User: The target is a tail fiber protein from Caudoviricetes.

Target sequence: MPSSTASKKQHEDLMNWYLKGVDFTPSANLWVALYVTAPATDGTGGVEVNSSLGYSRIAIPRAQGAGASQGWQGPTGVNYEYSNFLEIVFGAPTGNWGTIVGAALMDAQTGGNLRYWAALTTPKTVNNGDGAPRILAGQLKIQRATC

Starting nanobody, numbered sequentially: QVQLQESGGGLVQAGGSLRLSCAASGNITFFYAMGWYRQAPGKERELVASILFDGVTDYADSVKGRFTISRDNAKNTVYLQMNSLKPEDTAVYYCAASRRASYPSRRYPEDFYDYWGQGTQVTVSS

Structure prediction before any mutation:
């Protein structure tokens, strides 16, 4: 089972918050981004799908809404696994996106910081004319590192 | 099972106002998008207004400036304030909602909406 990886920026902000008392306010939304080249283990680098090809990041609300928290299911298990509660539906391709190797949680609609990386178990090629790519509920999994 | 129930429809004179409400019941979940559609006799169902979880709205050109959509995320309820009503606003109004997260857009295809109410009749007399 692939595990998620917190970025260097995510580690720094959380550890500074807890150990040094530096305030850290999460963004109102997380944004799901797709990558064709995986980032490095510190969360830098990588190649995101080109936005000129019918691709945009998808906003995921954190815990806002009626009833229980609705952006994320979980946590479960000793690794504190969370997963997406909502099915995530991207735009229809208007060009070739390439082969998607994973998804990232970003803290902004454009630019911003990569916070978490999750590799796909099976990479997926997305060509012009293909149906809109989707991540089914439960399939985007974020957990603490296992070592 | 999630169910949507509209209320607030009825008969009103031209120039008058109505406020529609739509509440979700059942196993309460979060809706990414909520909206109102309408269908007049002999016409296709059309978007009236939509609102996303973050407050971004879209309106049909025919209702801009007269209708206001709003939502209460805590109650999974969407409202449509209809002012300056005209006879051409006469239709069955349907509440719609989606639990799918998707690309930034003001207007999604109708099949994006997973849940639909039974409809409430609005009749505007001349």
């Amino acid at each position: 089972m692939p595990s998620s990886t917190a970025s260097k920026k995510q580690h720094e902000d959380l550890m500074n918050w807890y150990l040094k008392g530096v305030d850290f306010t999460p963004s109102a939304n997380l944004w799901v981004a797709l990558y064709v080249t995986a980032p490095a283990t510190d969360g830098t680098g990588g190649v995101e799908v080109n936005s000129s090809l019918g691709y945009s990041r998808i906003a995921i609300p954190r815990a806002q809404g009626a009833g229980a928290s609705q952006g994320w299911q979980g946590p479960t298990g000793v690794n504190y696994e969370y997963s997406n509660f909502l099915e995530i539906v991207f735009g229809a391709p208007t060009g070739n996106w390439g082969t998607i190797v994973g998804a990232a949680l970003m803290d902004a609609q454009t630019g911003g910081n990569l916070r978490y990386w999750a590799a796909l178990t099976t990479p997926k090629t997305v060509n012009n004319g293909d149906g809109a790519p989707r991540i089914l509920a439960g399939q985007l999994k974020i957990q603490r590192a296992t070592c | 099972q999630v169910q949507l129930q509209e209320s607030g429809g009825g008969l009103v004179q031209a120039g008058g106002s109505l406020r529609l409400s739509c509440a979700a019941s059942g196993n309460i979940t979060f809706f990414y998008a909520m909206g109102w559609y309408r269908q007049a006799p002999g016409k296709e169902r059309e978007l009236v207004a939509s609102i996303l979880f973050d407050g971004v709205t879209d309106y049909a050109d025919s209702v801009k400036g007269r209708f206001t959509i709003s939502r209460d995320n805590a109650k999974n309820t969407v409202y449509l304030q209809m002012n300056s009503l005209k006879p051409e606003d006469t239709a069955v109004y349907y509440c719609a909602a989606s639990r799918r997260a998707s690309y930034p857009s003001r207007r999604y295809p109708e099949d994006f909406y997973d849940y639909w109410g039974q409809g409430t009749q609005v009749t505007v007399s001349s």

Advisor: Every structure here is predicted, and each verdict on binding is computed from those structures rather than measured.

User: Does Y32->R/F53->I/P104->E hurt or help binding? Y32 in CDR1 hydrogen-bonds to the target's A59 backbone and contacts P61 and L86. F53 in CDR2 lies against target N29, A59 and P61, and P104 in CDR3 against S56.

Advisor: It is predicted to hurt badly, with no reliable placement on the target. Losing the aromatic rings around the target's P61 may be responsible, though the replacements cannot be judged separately.

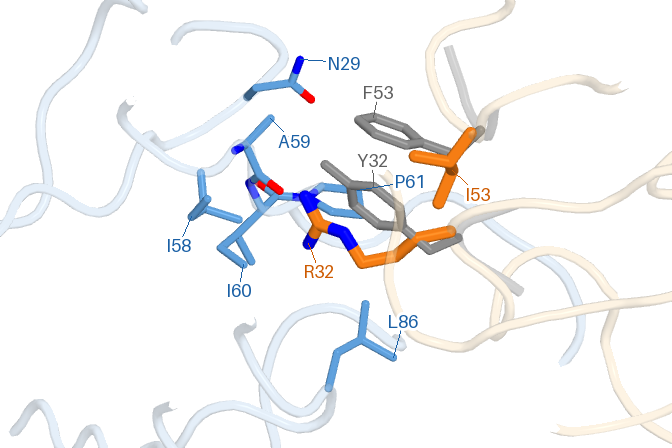
Y32->R and F53->I near target A59, P61 and L86, with old side chains gray, new ones orange and target residues blue. The close-ups each come from a single predicted structure, whose polar contacts are dashed; some don't hold up in repeat predictions, and the text doesn't count them.

User: Is S102->T/Y103->S/P104->S in CDR3 an improvement or a regression? S102 touches the target's V89 and hydrogen-bonds to its backbone, Y103 rests on target G91, and P104 on S56.

Advisor: A predicted improvement, and it becomes the current lead. T102 keeps the backbone bond, S103 hydrogen-bonds to target S56, and S104 makes no lasting contact. Elsewhere, binder D54 bonds to target N29, Y32 settles against A59, and R100 against E87. A slimmer, more flexible loop may seat better.

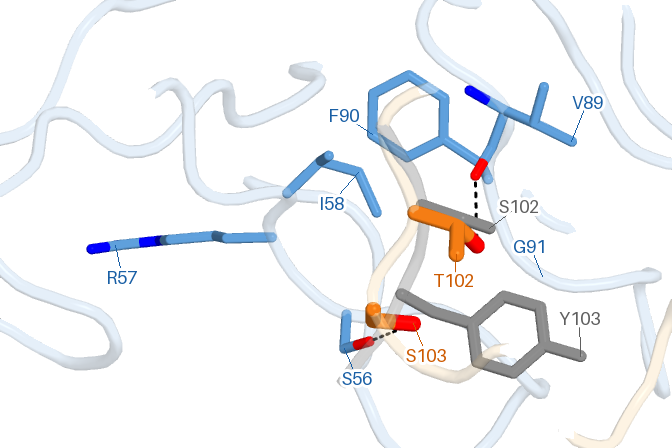
Y103->S and S102->T near target S56, V89 and G91.

User: How does F30->I/R100->G/S103->Y rate for affinity? F30 in CDR1 covers the target's P61 and L86. R100 in CDR3 lies along target E87 and V89, near the like-charged R134, and S103 bonds to S56.

Advisor: Strongly negative, most likely, as the model finds no convincing complex. The mutant gives up a ring, a long side chain and a small hydrogen-bonding residue together, and any of these could matter.

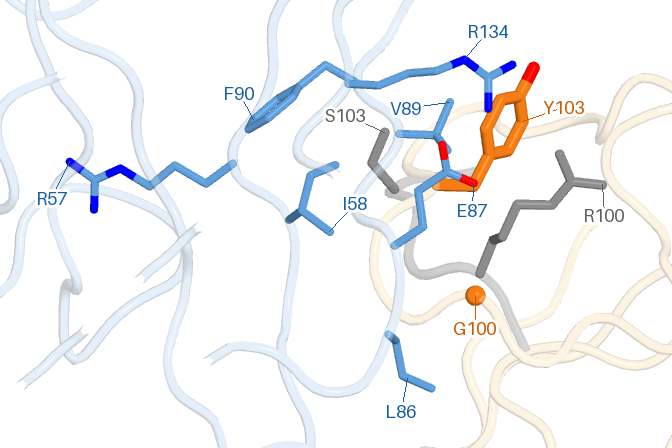
S103->Y and R100->G near target I58, E87 and V89.

User: Would you expect R99->M/R100->Y to help engagement? R99 in CDR3 contacts the target's F85, and R100 contacts E87 and V89.

Advisor: No, it should hinder engagement. Y100 still meets target E87 and V89, but M99 only grazes L86, and binder Y108 loses V89. Removing positive charge near the acidic E87 may cost more than easing repulsion from R134 gains.

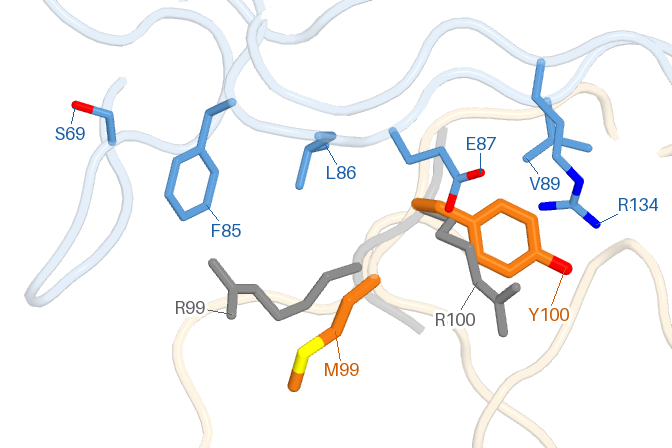
R100->Y and R99->M near target F85, E87 and V89.

User: What does Y32->R/R100->Q do to binding? Y32 bonds to the target's A59 backbone and touches A59, P61 and L86, while R100 rests along E87 and V89.

Advisor: The prediction is that it hurts severely, leaving no dependable binding mode. Arginine probably suits the nonpolar patch around Y32 poorly, and glutamine lacks the charge to complement target E87.

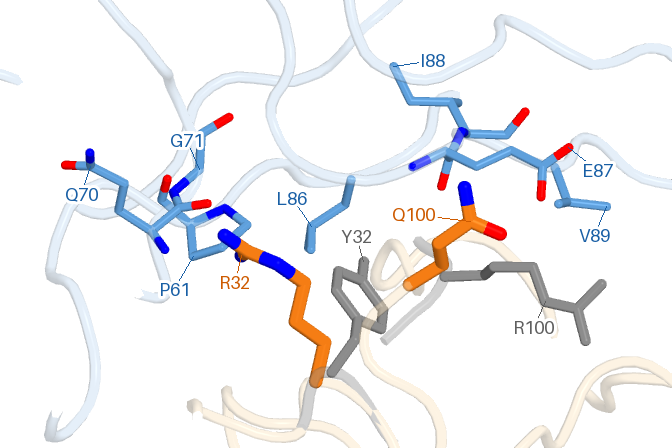
Y32->R and R100->Q near target P61, L86 and E87.

User: Is I28->M/D54->G a step forward or back? I28 in CDR1 has no consistent target contact, and D54 in CDR2 hydrogen-bonds to the target's N29.

Advisor: A step forward in predicted binding, making this the current lead. M28 brushes target A66, and G54 gives up the N29 bond. In CDR3, P109 now meets target V89 and R134, and D111 forms a salt bridge with R134, although Y32 loses L86 and Y108 loses V89. The gain may come from that CDR3 shift, which the contacts at the replaced positions do not explain.

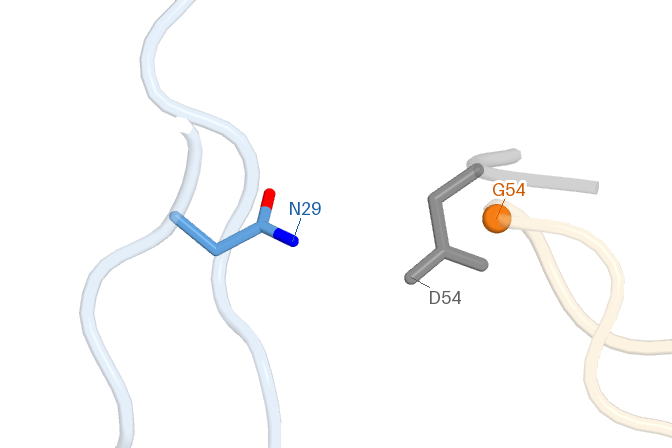
D54->G beside target N29.

User: Is F30->I/T102->Y/R107->L positive, negative or null for affinity? F30 contacts the target's P61, Q70 and L86, T102 bonds to the V89 backbone, and R107 in CDR3 skims A92 and T94.

Advisor: Very negative, by prediction, and the binder's position becomes uncertain. Isoleucine may not cover the patch as a flat ring does, and tyrosine may be too bulky so close to the target's backbone.

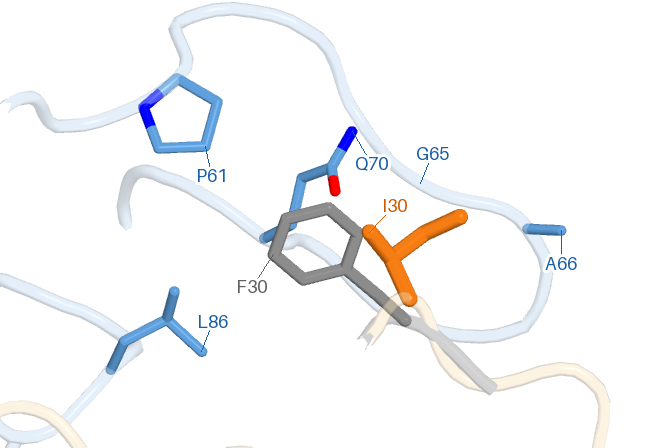
F30->I near target P61, Q70 and L86.

User: Should F53->A/T102->V help the binder engage? F53 sits against the target's N29, A59 and P61, and T102 bonds to the V89 backbone.

Advisor: No, it should hinder engagement greatly, and no trustworthy complex emerges. Alanine removes the ring, while valine keeps threonine's shape without its hydroxyl. Either loss could be enough.

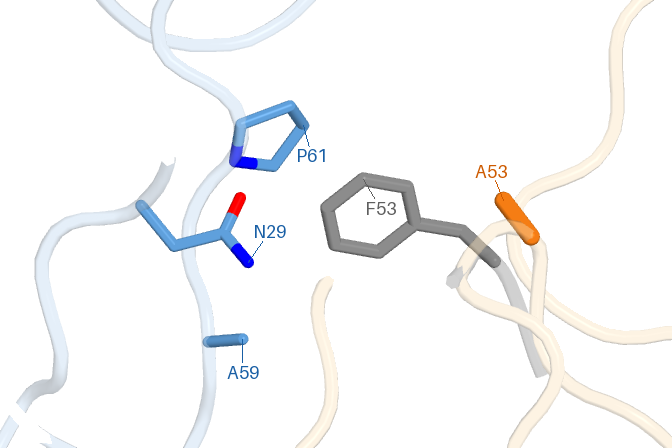
F53->A near target N29, A59 and P61.

User: Does F53->Y/R107->S help or hurt? F53 contacts the target's N29, A59 and P61, while R107 only just reaches A92 and T94.

Advisor: It helps in the prediction, and this mutant is now the current lead. Y53 stays against target P61 and hydrogen-bonds to N29, while S107 has no persistent contact. Tyrosine seems suited to a spot where a nonpolar surface meets a polar side chain, though removing R107 may also contribute.

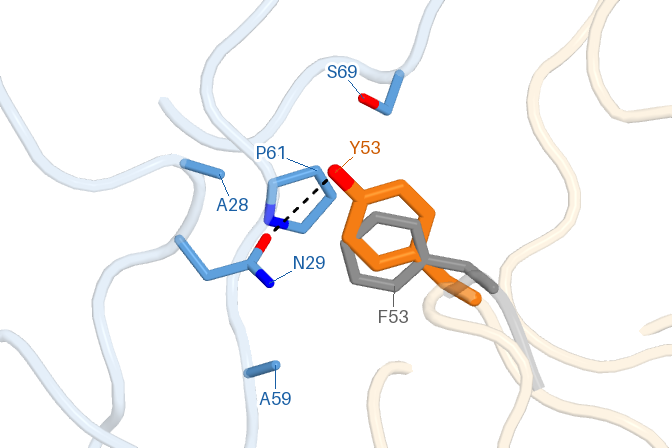
F53->Y near target N29, A59 and P61.

User: Does M28->H/F30->T/R100->H improve on the current lead or regress? M28 grazes the target's G67, and F30 covers P61 and L86. R100 touches target V89 and now forms a salt bridge with E87.

Advisor: A large predicted regression, without a credible docked arrangement. Threonine offers less nonpolar surface than phenylalanine, and the shorter, mostly neutral histidine is unlikely to preserve the salt bridge.

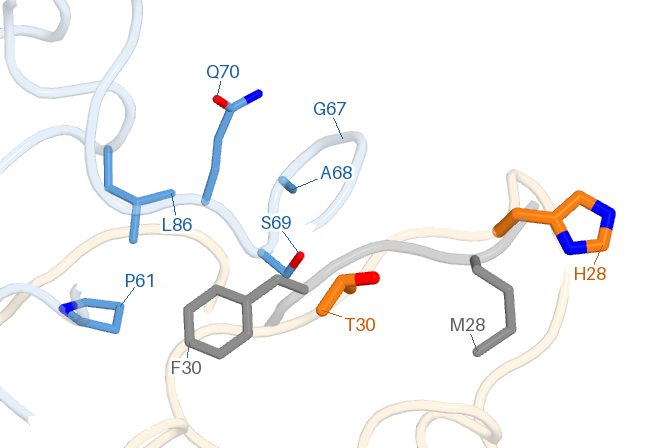
F30->T and M28->H near target P61, G67 and L86.

User: How would you rate Y53->F/P109->S for affinity? Y53 bonds to the target's N29 and touches P61, and P109 lies against V89 and R134.

Advisor: Negative, most likely. F53 contacts target N29, A59, P61 and Q64 but lacks the hydrogen bond. S109 falls out of steady contact, and binder D111 loses its salt bridge with R134. The rigid proline may help hold that acid in place.

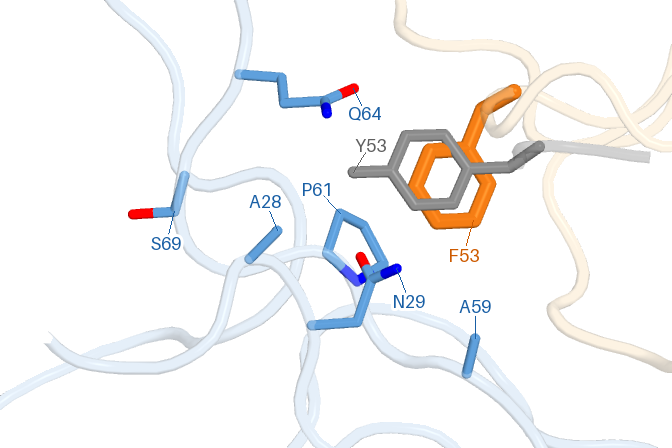
Y53->F near target N29, P61 and Q64.

User: Would Y32->W/D111->F aid engagement? Y32 touches the target's A59 and P61 and bonds to the A59 backbone, while D111 pairs with R134.

Advisor: No, it should be a major hindrance, and the model cannot place the binder with confidence. Tryptophan is larger than tyrosine and has no hydroxyl, and phenylalanine cannot form a salt bridge. Extra hydrophobic bulk seems a poor substitute for these polar links.

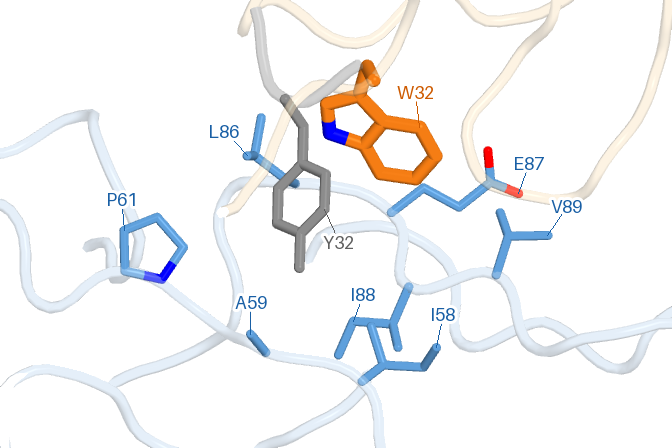
Y32->W near target A59, P61 and L86.

User: Is binding helped or hurt by F30->L/Y32->M/R99->F? F30 contacts the target's P61 and L86, Y32 contacts P61 and bonds to A59, and R99 lightly touches L86.

Advisor: Predicted binding is badly hurt, with no well-defined complex. Leucine and methionine are nonpolar, so this hints that the patch around target P61 needs ring shape or the tyrosine hydroxyl as well. R99->F could share the blame.

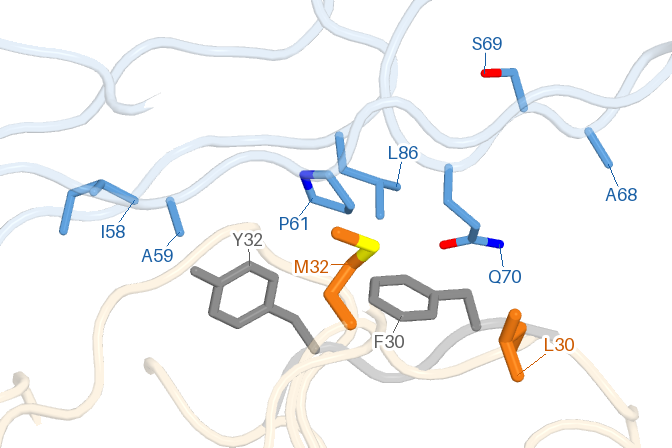
Y32->M and F30->L near target A59, P61 and L86.

User: Is R99->Y/A101->S/D111->S better or worse than the current lead? R99 brushes the target's L86, and D111 pairs with R134. A101 in CDR3 nestles against target L86 and I88, with backbone-to-backbone hydrogen bonds to E87 and V89.

Advisor: Far worse, as computed, and no reliable orientation appears. Serine could make the same backbone bonds, but its hydroxyl may sit poorly against those nonpolar side chains. The mutant also removes the acid that pairs with target R134.

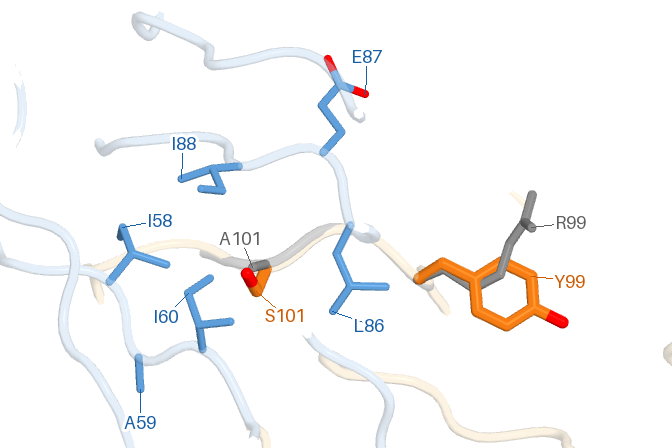
A101->S and R99->Y near target L86, E87 and I88.

User: What is the affinity rating for F30->M/S103->T/F112->S? F30 covers the target's P61 and L86. S103 now only skims target S56, I58, V89 and G91, and F112 in CDR3 rests on V89.

Advisor: Sharply negative, most likely, with the docking left unresolved. Removing aromatic cover from both the target's P61 patch and V89 is a plausible cause, though S103->T cannot be cleared.

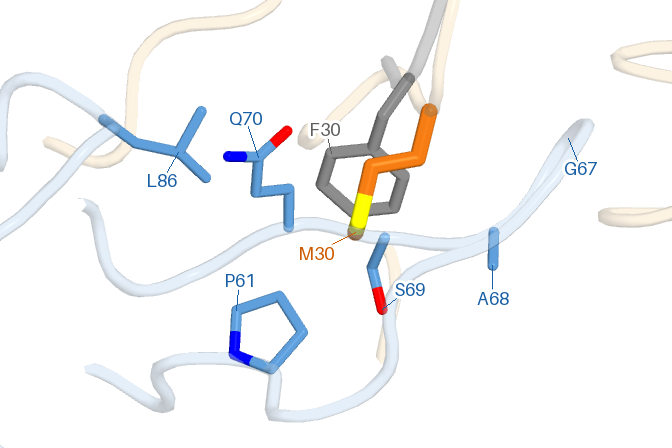
F30->M near target P61, Q70 and L86.

User: Do you expect Y53->F/T102->S to help engagement? Y53 hydrogen-bonds to the target's N29, and T102 to the V89 backbone.

Advisor: No, it should hinder it considerably. F53 touches target N29, A59 and P61 without the hydrogen bond. S102 touches V89 and keeps the backbone bond, and binder S103 bonds to S56, but P109 loses R134. Threonine's methyl may steady the loop, yet these modest contact changes do not explain so large a drop.

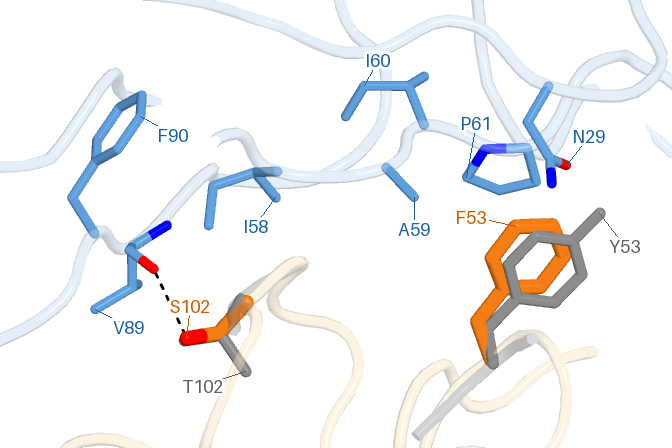
Y53->F and T102->S near target N29, P61 and V89.

User: Does R100->F/T102->E hurt or help? R100 forms a salt bridge with the target's E87 and touches V89, and T102 bonds to the V89 backbone.

Advisor: It is predicted to hurt greatly, and no plausible complex is found. Phenylalanine cannot pair with target E87, and glutamate puts a longer, charged side chain where a small hydroxyl-bearing one seems to fit.

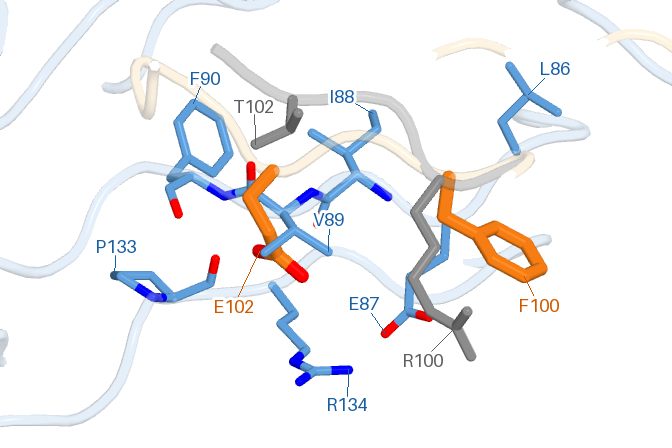
R100->F and T102->E near target E87, V89 and R134.

User: Which design comes out best overall?

Advisor: The one carrying I28->M/F53->Y/D54->G/S102->T/Y103->S/P104->S/R107->S. Its predicted binding is far better than the starting nanobody's, and its modelled interface is moderately confident.

Final sequence: QVQLQESGGGLVQAGGSLRLSCAASGNMTFFYAMGWYRQAPGKERELVASILYGGVTDYADSVKGRFTISRDNAKNTVYLQMNSLKPEDTAVYYCAASRRATSSSRSYPEDFYDYWGQGTQVTVSS

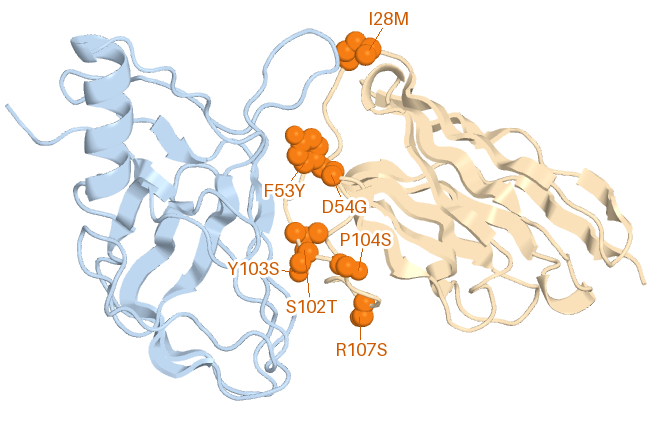
The whole final complex, with the target pale blue, the binder pale orange and side chains that differ from the start as orange spheres.

User: What does this target want from a binder?

Advisor: The predictions favor aromatic rings around the target's P61. Binder F30 also covers L86, Y32 bonds to the A59 backbone, and Y53 bonds to N29.

Along the target's L86 to V89 stretch, they favor a close-fitting CDR3: arginine at 100 to pair with E87, a small nonpolar alanine at 101 making backbone bonds, and threonine at 102 bonding to the V89 backbone. Binder P109 and F112 cover V89, and an acid at 111 pairs with target R134. Small residues appear acceptable at binder positions 54, 103, 104 and 107.

The predictions disfavor stripping the rings from binder positions 30, 32 and 53, removing the charges at 100 and 111, losing the proline at 109, and putting bulk or charge at 102. Because every mutant combines replacements, these preferences are inferences, and none is established for a single position alone.